# Fitting an antibody to a phenylalanine-rich site

A patch of phenylalanines poses an awkward chemical problem. Flat, oily rings offer plenty of surface to bury but little to aim a hydrogen bond at, and covering them can cut nearby backbone groups off from water. Our target, a putative polyhydroxyalkanoate system protein from Gammaproteobacteria, presents such a patch, and the binder is an antibody Fv. The structures here are models, so every effect on binding is a prediction rather than a measurement.

Target sequence: MSEINITYPLECHIDHSKQTLQTMLNALRDKYAIQHEFVTETECRLSGSGVTGNLLIKDDGIEIYAKLGFFMIPFKSVIENEINNKLDECFDT

Starting binder: VH: EVQLVQSGAEVKKPGESLKISCKGSGYDFIKDYIGWVRQMPGKGLEWMGIILISFSLIRYSPSFQGQVTISADKSISTAYLQWSSLKASDTAMYYCARATDEYFGADFWGQGTLVTVSS VL: DIVMTQSPDSLAVSLGERATINCKSSQSVFHKDYNKEVLAWYQQKPGQPPKLLIYWGSNRASGVPDRFSGSGSGTDFTLTISSLQAEDVAVYYCQQTIYMPDTFGQGTKVEIK

Modelled complex:
Amino acid sequence: MSEINITYPLECHIDHSKQTLQTMLNALRDKYAIQHEFVTETECRLSGSGVTGNLLIKDDGIEIYAKLGFFMIPFKSVIENEINNKLDECFDT
Amino acid sequence: EVQLVQSGAEVKKPGESLKISCKGSGYDFIKDYIGWVRQMPGKGLEWMGIILISFSLIRYSPSFQGQVTISADKSISTAYLQWSSLKASDTAMYYCARATDEYFGADFWGQGTLVTVSS
Amino acid sequence: DIVMTQSPDSLAVSLGERATINCKSSQSVFHKDYNKEVLAWYQQKPGQPPKLLIYWGSNRASGVPDRFSGSGSGTDFTLTISSLQAEDVAVYYCQQTIYMPDTFGQGTKVEIK
């Protein structure tokens, strides 16, 4: 099964990271129709066009785990690059 | 209810350009795929390509790569199929269809756009 | 490319009788991760767009009468119309969507005998 697994290192506080991530998640919803729902203060479920996944906020960074639907599999690398680009944009790296 | 409404029939000459449309309603257009299918007169169905609307990612069948352009305008829930220079062999019925990861197939189809290209 | 071969090319069946259409793929259409046969059947009546009948090899789409059923696995699939009705006169297509490019069978025309 084609899966995306990203570990994005950050030197940040969980509370600050959640606020920054909320802004990023809203942008992803508006641009890509990727819906989000925080199930805990540190875990966010993601769903959208051929993708489902989780985002975890940790003290030392962010982990994103996503499963790709069948139609999305050929686009795996493009999607990984876009996620990293959005993280870079939101966290100024 | 889900609807896909395509633009009207076209009669064109070889060398002319054409852009036909497929407007979706009754569902979240951005979440799904739009595929394009050609049916030449008296022939079967041929998959041309597919666009993932949310990311604007496009995959073409090798037979159609470089022959047509697939695109979409998210703001008006519309997908497009376009030729820069039509050939007589482009005479066919063109369908758009919604595809989802849930079925791995096309569950709703537009009414079709007949394109006639003759000298 | 995966070649989808239907048989027969045309079929004449009396009203109320069983119609059987076969579809053979050049490679397995089974997706291990989803545990599904990624095969669909479409009906196209004269002058109309195709309509999805069966997905995942055997699941009827919404609104499809019970007389339509799909079966098979791997490379060999069957669409069965248990009791043919007048409105079932159409061309039937199988389609695989597991491998790019997606491919259709050549179609099977069903007529009333």

HC and LC mark the binder's heavy and light chains, each numbered sequentially, and residues without either label belong to the target. At the start, CDR-H3 and the light chain loops gather around Phe70 and Phe71, CDR-H2 covers Tyr32, Met72 and Phe75, and CDR-H1 reaches Ser49. Each trial modifies the running best.

Trial 1. The binder with HC p.Ala99Pro + p.Asp101Thr + p.Phe104Leu and LC p.Tyr34Pro is predicted to underperform the running best. Before the edits, HC Ala99 rests against Phe71, HC Phe104 and LC Tyr34 meet Phe70, and both HC Asp101 and LC Tyr34 hydrogen-bond to target backbone. The variant has no reliable placement on the target. Lost bonds or loops constrained by proline could be responsible, but the edits cannot be judged separately.

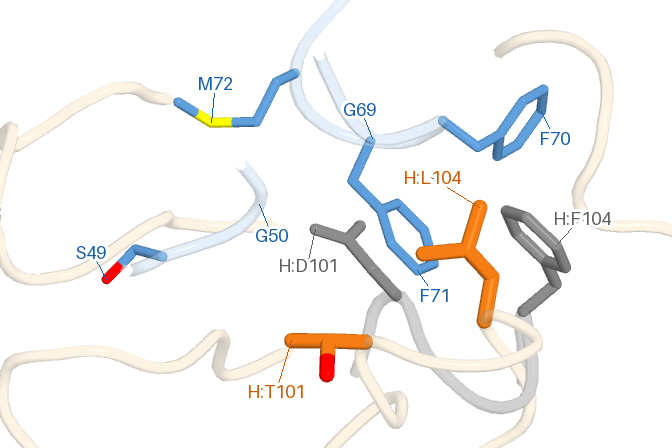
HC p.Asp101Thr + p.Phe104Leu laid onto the earlier pose near Gly50, Phe70 and Phe71, with old side chains gray, new ones orange and target residues blue. The close-ups each come from a single predicted structure, whose polar contacts are dashed; only those that persist from model to model count as bonds in the text.

Trial 2. The HC p.Ser54Ala mutation greatly boosts predicted affinity for the target. In CDR-H2, the serine touches Tyr32 and hydrogen-bonds to Ser49, whereas alanine only grazes them. HC Leu52 now reaches Phe75, while HC Ile30 leaves Ala33 and LC Tyr34 loses its bond to Leu68. These contacts do not explain so large a gain, though the hydroxyl may have cost more to strip of water than its bond repaid. The edit is carried forward.

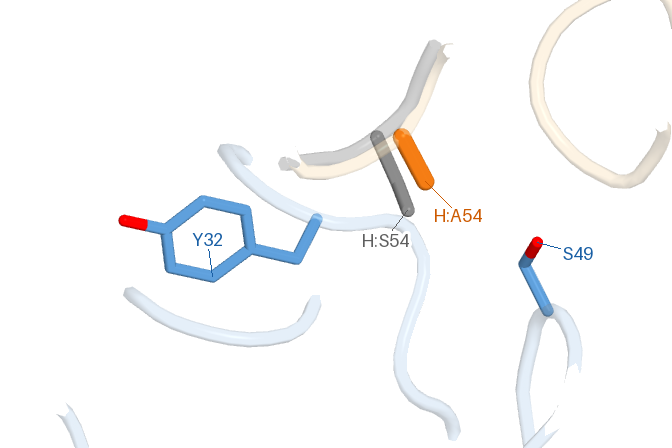
HC p.Ser54Ala beside Tyr32 and Ser49.

Trial 3. With HC p.Leu57Ile + p.Asp101Gly and LC p.Tyr34Pro + p.Ile98Val introduced, predicted affinity falls sharply, and the complex can no longer be modeled with confidence. In the running best, HC Asp101 bonds to the backbone of Phe70 and Phe71, which glycine has no side chain to do. Proline also removes the LC Tyr34 ring from Phe70. The changes at HC Leu57, against Phe75, and LC Ile98, near Phe70, look milder but are not isolated.

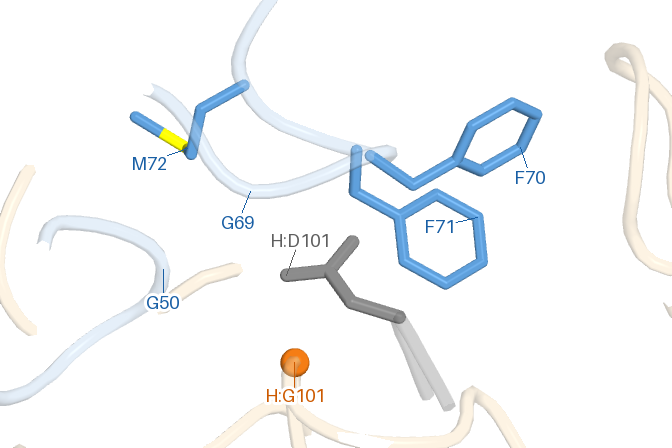
HC p.Asp101Gly near Gly69, Phe70 and Phe71.

Trial 4. Summary for LC p.Met100Ile: a large predicted setback. This CDR-L3 methionine has no consistent contact with the target, yet the isoleucine variant has no dependable binding pose. Direct contacts cannot account for that. Isoleucine branches close to the backbone, so it may disturb the shape of the loop or its fit against the heavy chain.

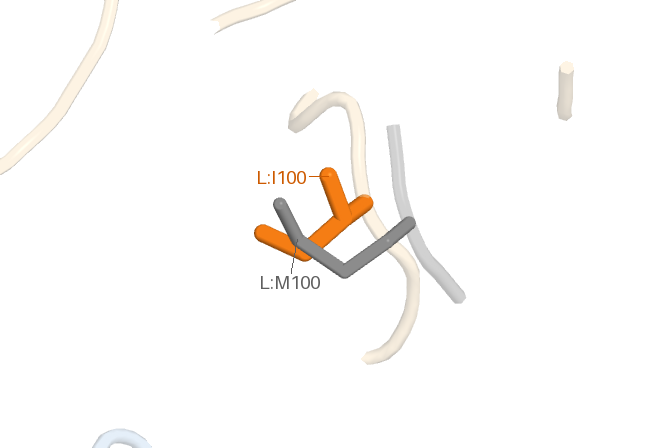
LC p.Met100Ile, with no target residue close enough to be drawn.

Trial 5. Predicted binding after HC p.Ile58Thr + p.Phe104Ala is improved. HC position 58 only brushes Phe75 with either side chain. In CDR-H3, HC Ala104 keeps the Phe70 contact despite losing a whole ring, while LC Trp56 now meets Phe70 and HC Tyr33 reaches Met72. Removing bulk may let the target settle closer to these neighbors, although the threonine could also contribute. Both edits join the running best.

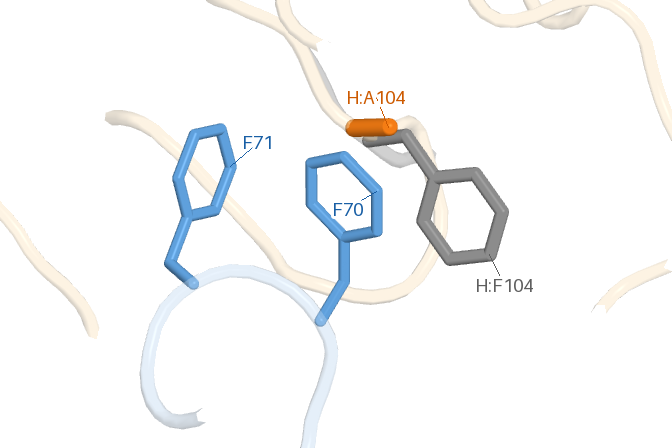
HC p.Phe104Ala next to Phe70 and Phe71.

Trial 6. The binder takes HC p.Lys31Arg + p.Leu57Ile + p.Arg59Ile and LC p.Trp56Leu, and its predicted affinity falls. HC Arg31 preserves the bond to Ser49, as expected for one made through the binder's backbone, and both isoleucines lie against Phe75. The visible loss is in CDR-L2, where LC Leu56 gives up the tryptophan's contact with Phe70. That makes the missing ring a plausible, unproven cause.

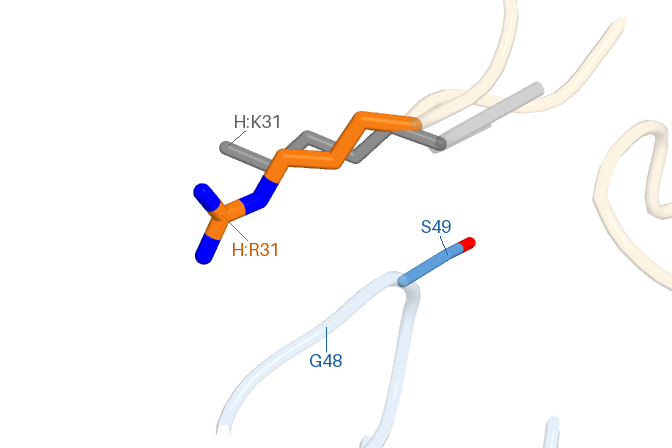
HC p.Lys31Arg beside Gly48 and Ser49.

Trial 7. The binder with HC p.Ala104Gly is predicted to bind less well than the running best. Alanine's methyl group sits against Phe70, but glycine scarcely reaches it, and a restored bond from LC Tyr34 to Leu68 does not compensate. Together with trial 5, this suggests room for a small side chain that still touches the ring. Glycine may also make CDR-H3 too flexible.

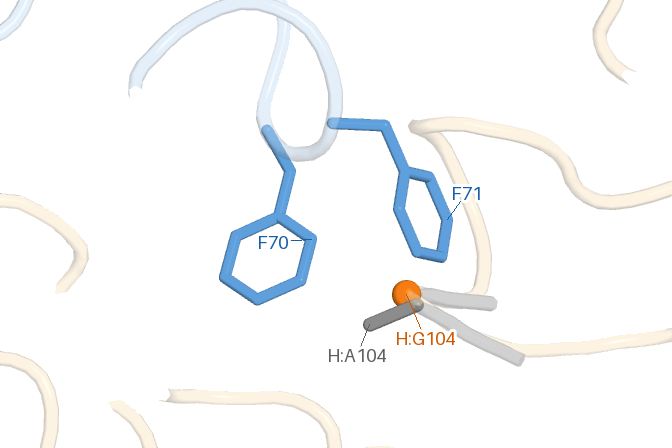
HC p.Ala104Gly near Phe70 and Phe71.

Trial 8. The combination of HC p.Lys31Leu + p.Ala54Pro + p.Thr58Lys and LC p.Tyr34Leu compromises predicted affinity. The heavy chain replacements keep much the same contacts as their predecessors, although HC Tyr33 slips off Met72. In CDR-L1, LC Leu34 still meets Phe70 but loses the tyrosine's backbone bond to it and the contact with Ile73. Shorter reach may hurt, as may a proline in CDR-H2.

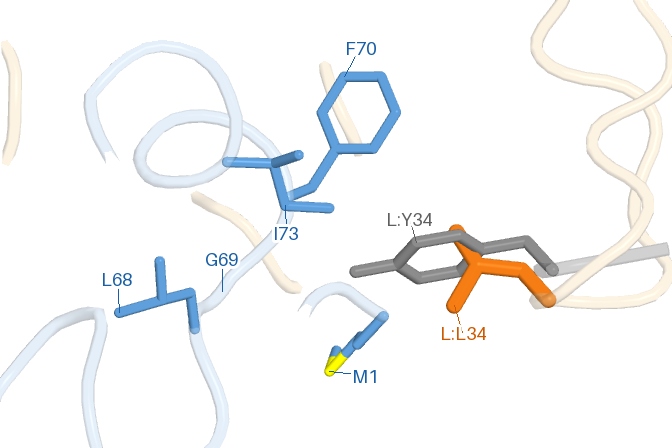
LC p.Tyr34Leu near Leu68, Phe70 and Ile73.

Trial 9. With HC p.Asp101Arg and LC p.Ile98Val introduced, predicted affinity drops steeply, and no convincing pose remains. LC Ile98 only skims Phe70, so suspicion falls mainly on the aspartate. Its carboxylate is well suited to accept hydrogen bonds from the backbone NH groups of Phe70 and Phe71, at the start of a short helix. Arginine is longer, oppositely charged and a donor, so it cannot do that job.

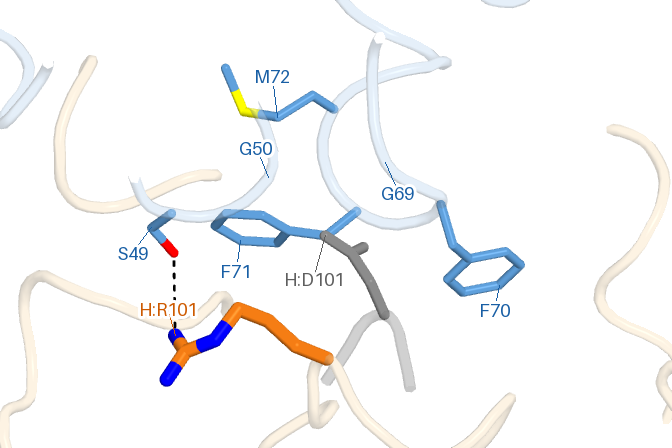
HC p.Asp101Arg near Gly69, Phe70 and Phe71.

Trial 10. Summary for HC p.Ile30Thr + p.Asp32Gly + p.Ala99Leu and LC p.Asp102Tyr: a neutral change in predicted binding. The CDR-H1 edits give up faint contacts around Ala33 and Ser49. HC Leu99 keeps alanine's contact with Phe71, LC Tyr102 and LC Thr97 join it there, and LC Met100 reaches Phe75. Meanwhile, HC Lys31 and LC Tyr34 lose their hydrogen bonds, and the latter leaves Ile73. Gains and losses may cancel, and the running best stands.

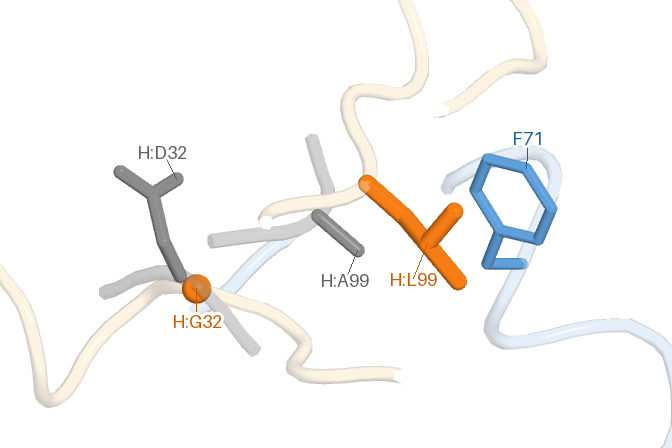
HC p.Ala99Leu + p.Asp32Gly, shown with Phe71.

Trial 11. Predicted binding after LC p.Asp102Tyr alone is essentially unchanged. The CDR-L3 aspartate hardly reaches Phe71, while tyrosine makes firm contact, a natural pairing of rings. However, LC Thr97 trades Phe70 for Phe71, and HC Lys31 loses its bond to Ser49. The new contact seems to rearrange the interface without a net benefit, and the edit is set aside.

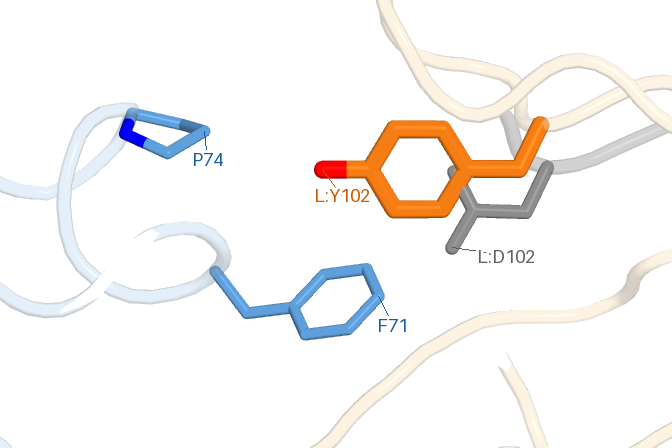
LC p.Asp102Tyr near Phe71 and Pro74.

Trial 12. The binder receives HC p.Asp101Leu and LC p.Tyr34Met, and its predicted affinity falls a long way. The original residues both hydrogen-bond to the Phe70 backbone, and their replacements leave the pose unresolved. Leucine is close to aspartate in shape and might seem a good match for an oily site, but it has no oxygen to pair with a backbone NH. The loss of the tyrosine ring could share the blame.

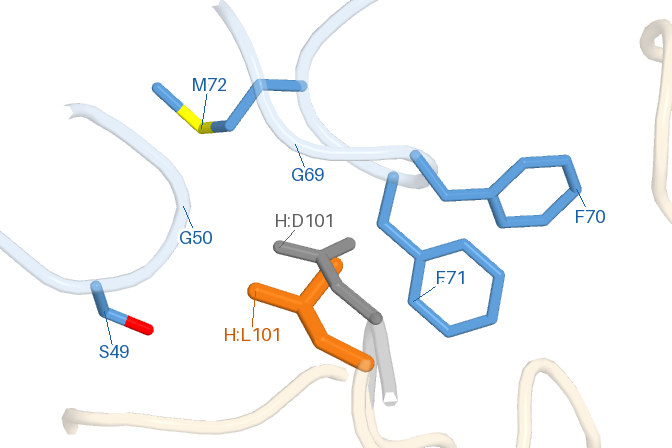
HC p.Asp101Leu near Gly69, Phe70 and Phe71.

Trial 13. The binder with HC p.Asp32Ser + p.Tyr33Met + p.Leu57Glu and LC p.Trp56Arg is predicted to fall far short of the running best. HC Ser32 drifts from Ser49, HC Met33 keeps Phe71 but loses Met72, and LC Arg56 abandons Phe70. HC Glu57 brings a charge against nonpolar Phe75 and Val78. Nearby, HC Ile50 leaves Phe71, and HC Phe55 shifts from Ile34 and Met72 toward Ile79 and Glu82. Losing aromatic cover while adding charges probably suits this surface poorly.

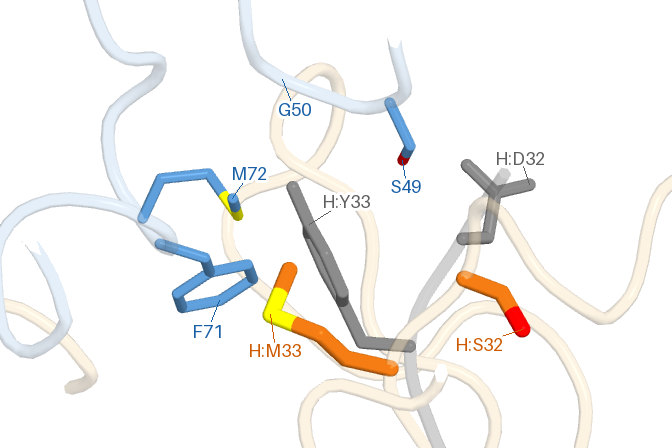
HC p.Tyr33Met + p.Asp32Ser near Ser49, Phe71 and Met72.

Trial 14. The combination of HC p.Ile50Val + p.Leu57Thr and LC p.Tyr34Arg + p.Asp102Glu severely compromises predicted affinity. The heavy chain edits shrink the side chains touching Phe71 and Phe75, arginine replaces the ring against Phe70 and Ile73, and glutamate lengthens an acid near Phe71. A poorer hydrophobic fit is a reasonable guess, but without a trustworthy pose the new contacts are unknown.

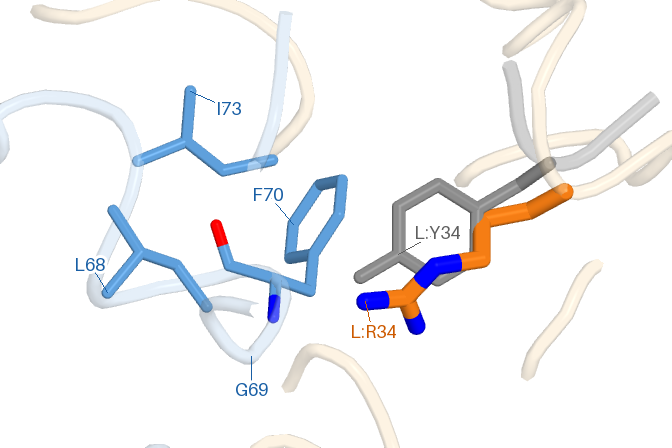
LC p.Tyr34Arg near Leu68, Phe70 and Ile73.

Trial 15. With HC p.Lys31Ser + p.Leu52Ala + p.Thr100Asp and LC p.Asp102Tyr introduced, predicted affinity rises. HC Ser31 gives up the Ser49 bond, HC Ala52 keeps Met72 but releases Phe75, and HC Asp100 stays at the fringe of Phe71. LC Tyr102 and LC Thr97 meet Phe71, while LC Tyr34 loses its Phe70 bond. HC Ala54 now touches Tyr32 and HC Phe55 reaches Ile79, perhaps because a slimmer CDR-H2 sits closer. Since LC Tyr102 is neutral alone, the gain apparently needs at least one heavy chain edit. All four are carried forward.

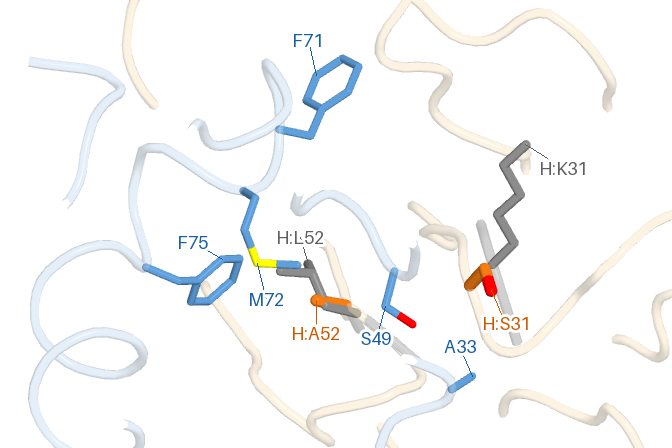
HC p.Leu52Ala + p.Lys31Ser near Ser49, Met72 and Phe75.

Trial 16. Summary for LC p.Tyr34Phe: a neutral change in predicted affinity. Phenylalanine keeps the contacts with Phe70 and Ile73 and adds one with Met1. The tyrosine no longer hydrogen-bonds to the target in the running best, so its ring appears to be the useful part. The running best retains tyrosine.

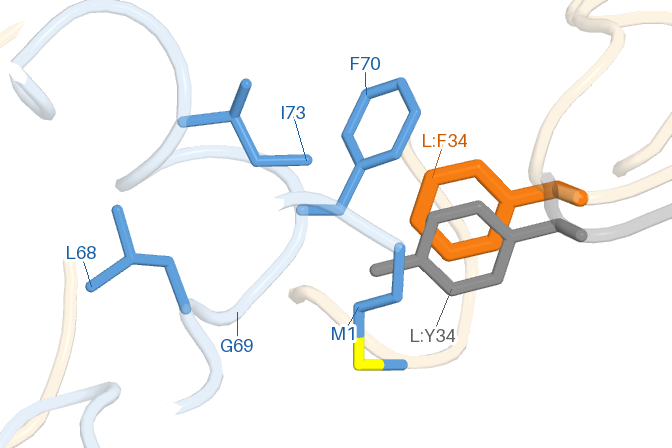
LC p.Tyr34Phe near Met1, Phe70 and Ile73.

Trial 17. Predicted binding after HC p.Arg59Tyr is about the same. Both side chains lie against Phe75 at the edge of CDR-H2's footprint. Arginine's long stem and flat tip can cover a ring much as tyrosine does, which may explain the tie. The edit is not adopted.

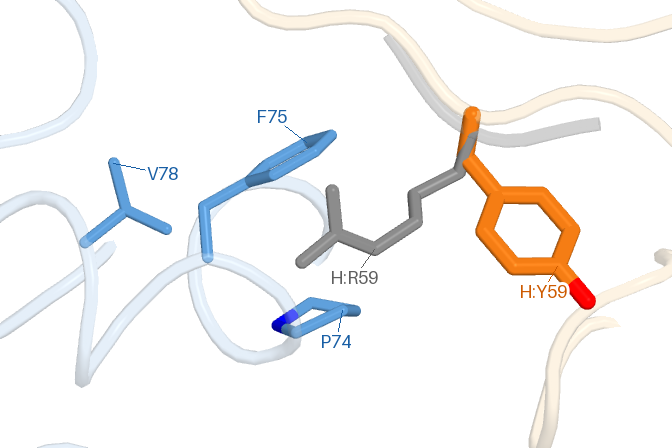
HC p.Arg59Tyr near Pro74, Phe75 and Val78.

The overall best is the design from trial 15, which has a confidently modeled interface and is predicted to bind far better than the start. It carries HC p.Lys31Ser + p.Leu52Ala + p.Ser54Ala + p.Ile58Thr + p.Thr100Asp + p.Phe104Ala and LC p.Asp102Tyr.

Final binder: VH: EVQLVQSGAEVKKPGESLKISCKGSGYDFISDYIGWVRQMPGKGLEWMGIIAIAFSLTRYSPSFQGQVTISADKSISTAYLQWSSLKASDTAMYYCARADDEYAGADFWGQGTLVTVSS VL: DIVMTQSPDSLAVSLGERATINCKSSQSVFHKDYNKEVLAWYQQKPGQPPKLLIYWGSNRASGVPDRFSGSGSGTDFTLTISSLQAEDVAVYYCQQTIYMPYTFGQGTKVEIK

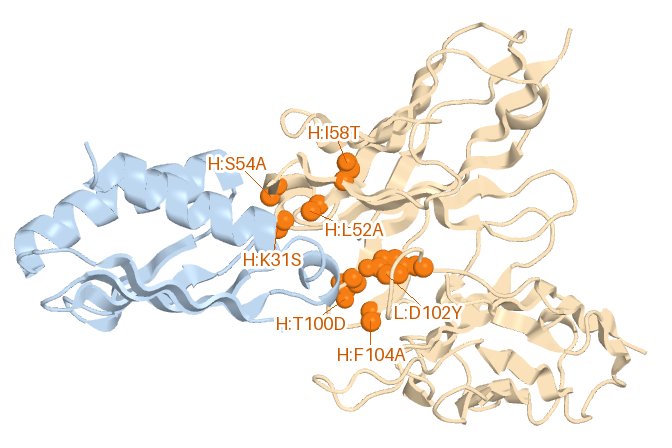
The whole final complex, with the target pale blue, the binder pale orange and side chains that differ from the start as orange spheres.

For this target, the predictions favor a close, largely nonpolar enclosure of Phe70 and Phe71. Phe70 is served by an aromatic ring at LC position 34, by LC Trp56 and by a small methyl group at HC position 104. Phe71 sits among HC Tyr33, HC Ile50, HC Ala99 and LC Tyr102. Within this enclosure, HC Asp101 supplies a short acidic partner for the target backbone. Every variant replacing it has lower predicted affinity, though each carries other edits too.

In CDR-H2, the predictions favor alanine over serine at HC position 54 and accommodate alanine at HC position 52. HC Phe55 spans Tyr32, Ile34, Met72 and Ile79, while Phe75 takes HC Leu57 and either arginine or tyrosine at HC position 59. They argue against glycine at HC position 104, isoleucine in place of LC Met100 and, less directly, prolines in the contact loops or charged replacements for the residues covering the target's rings.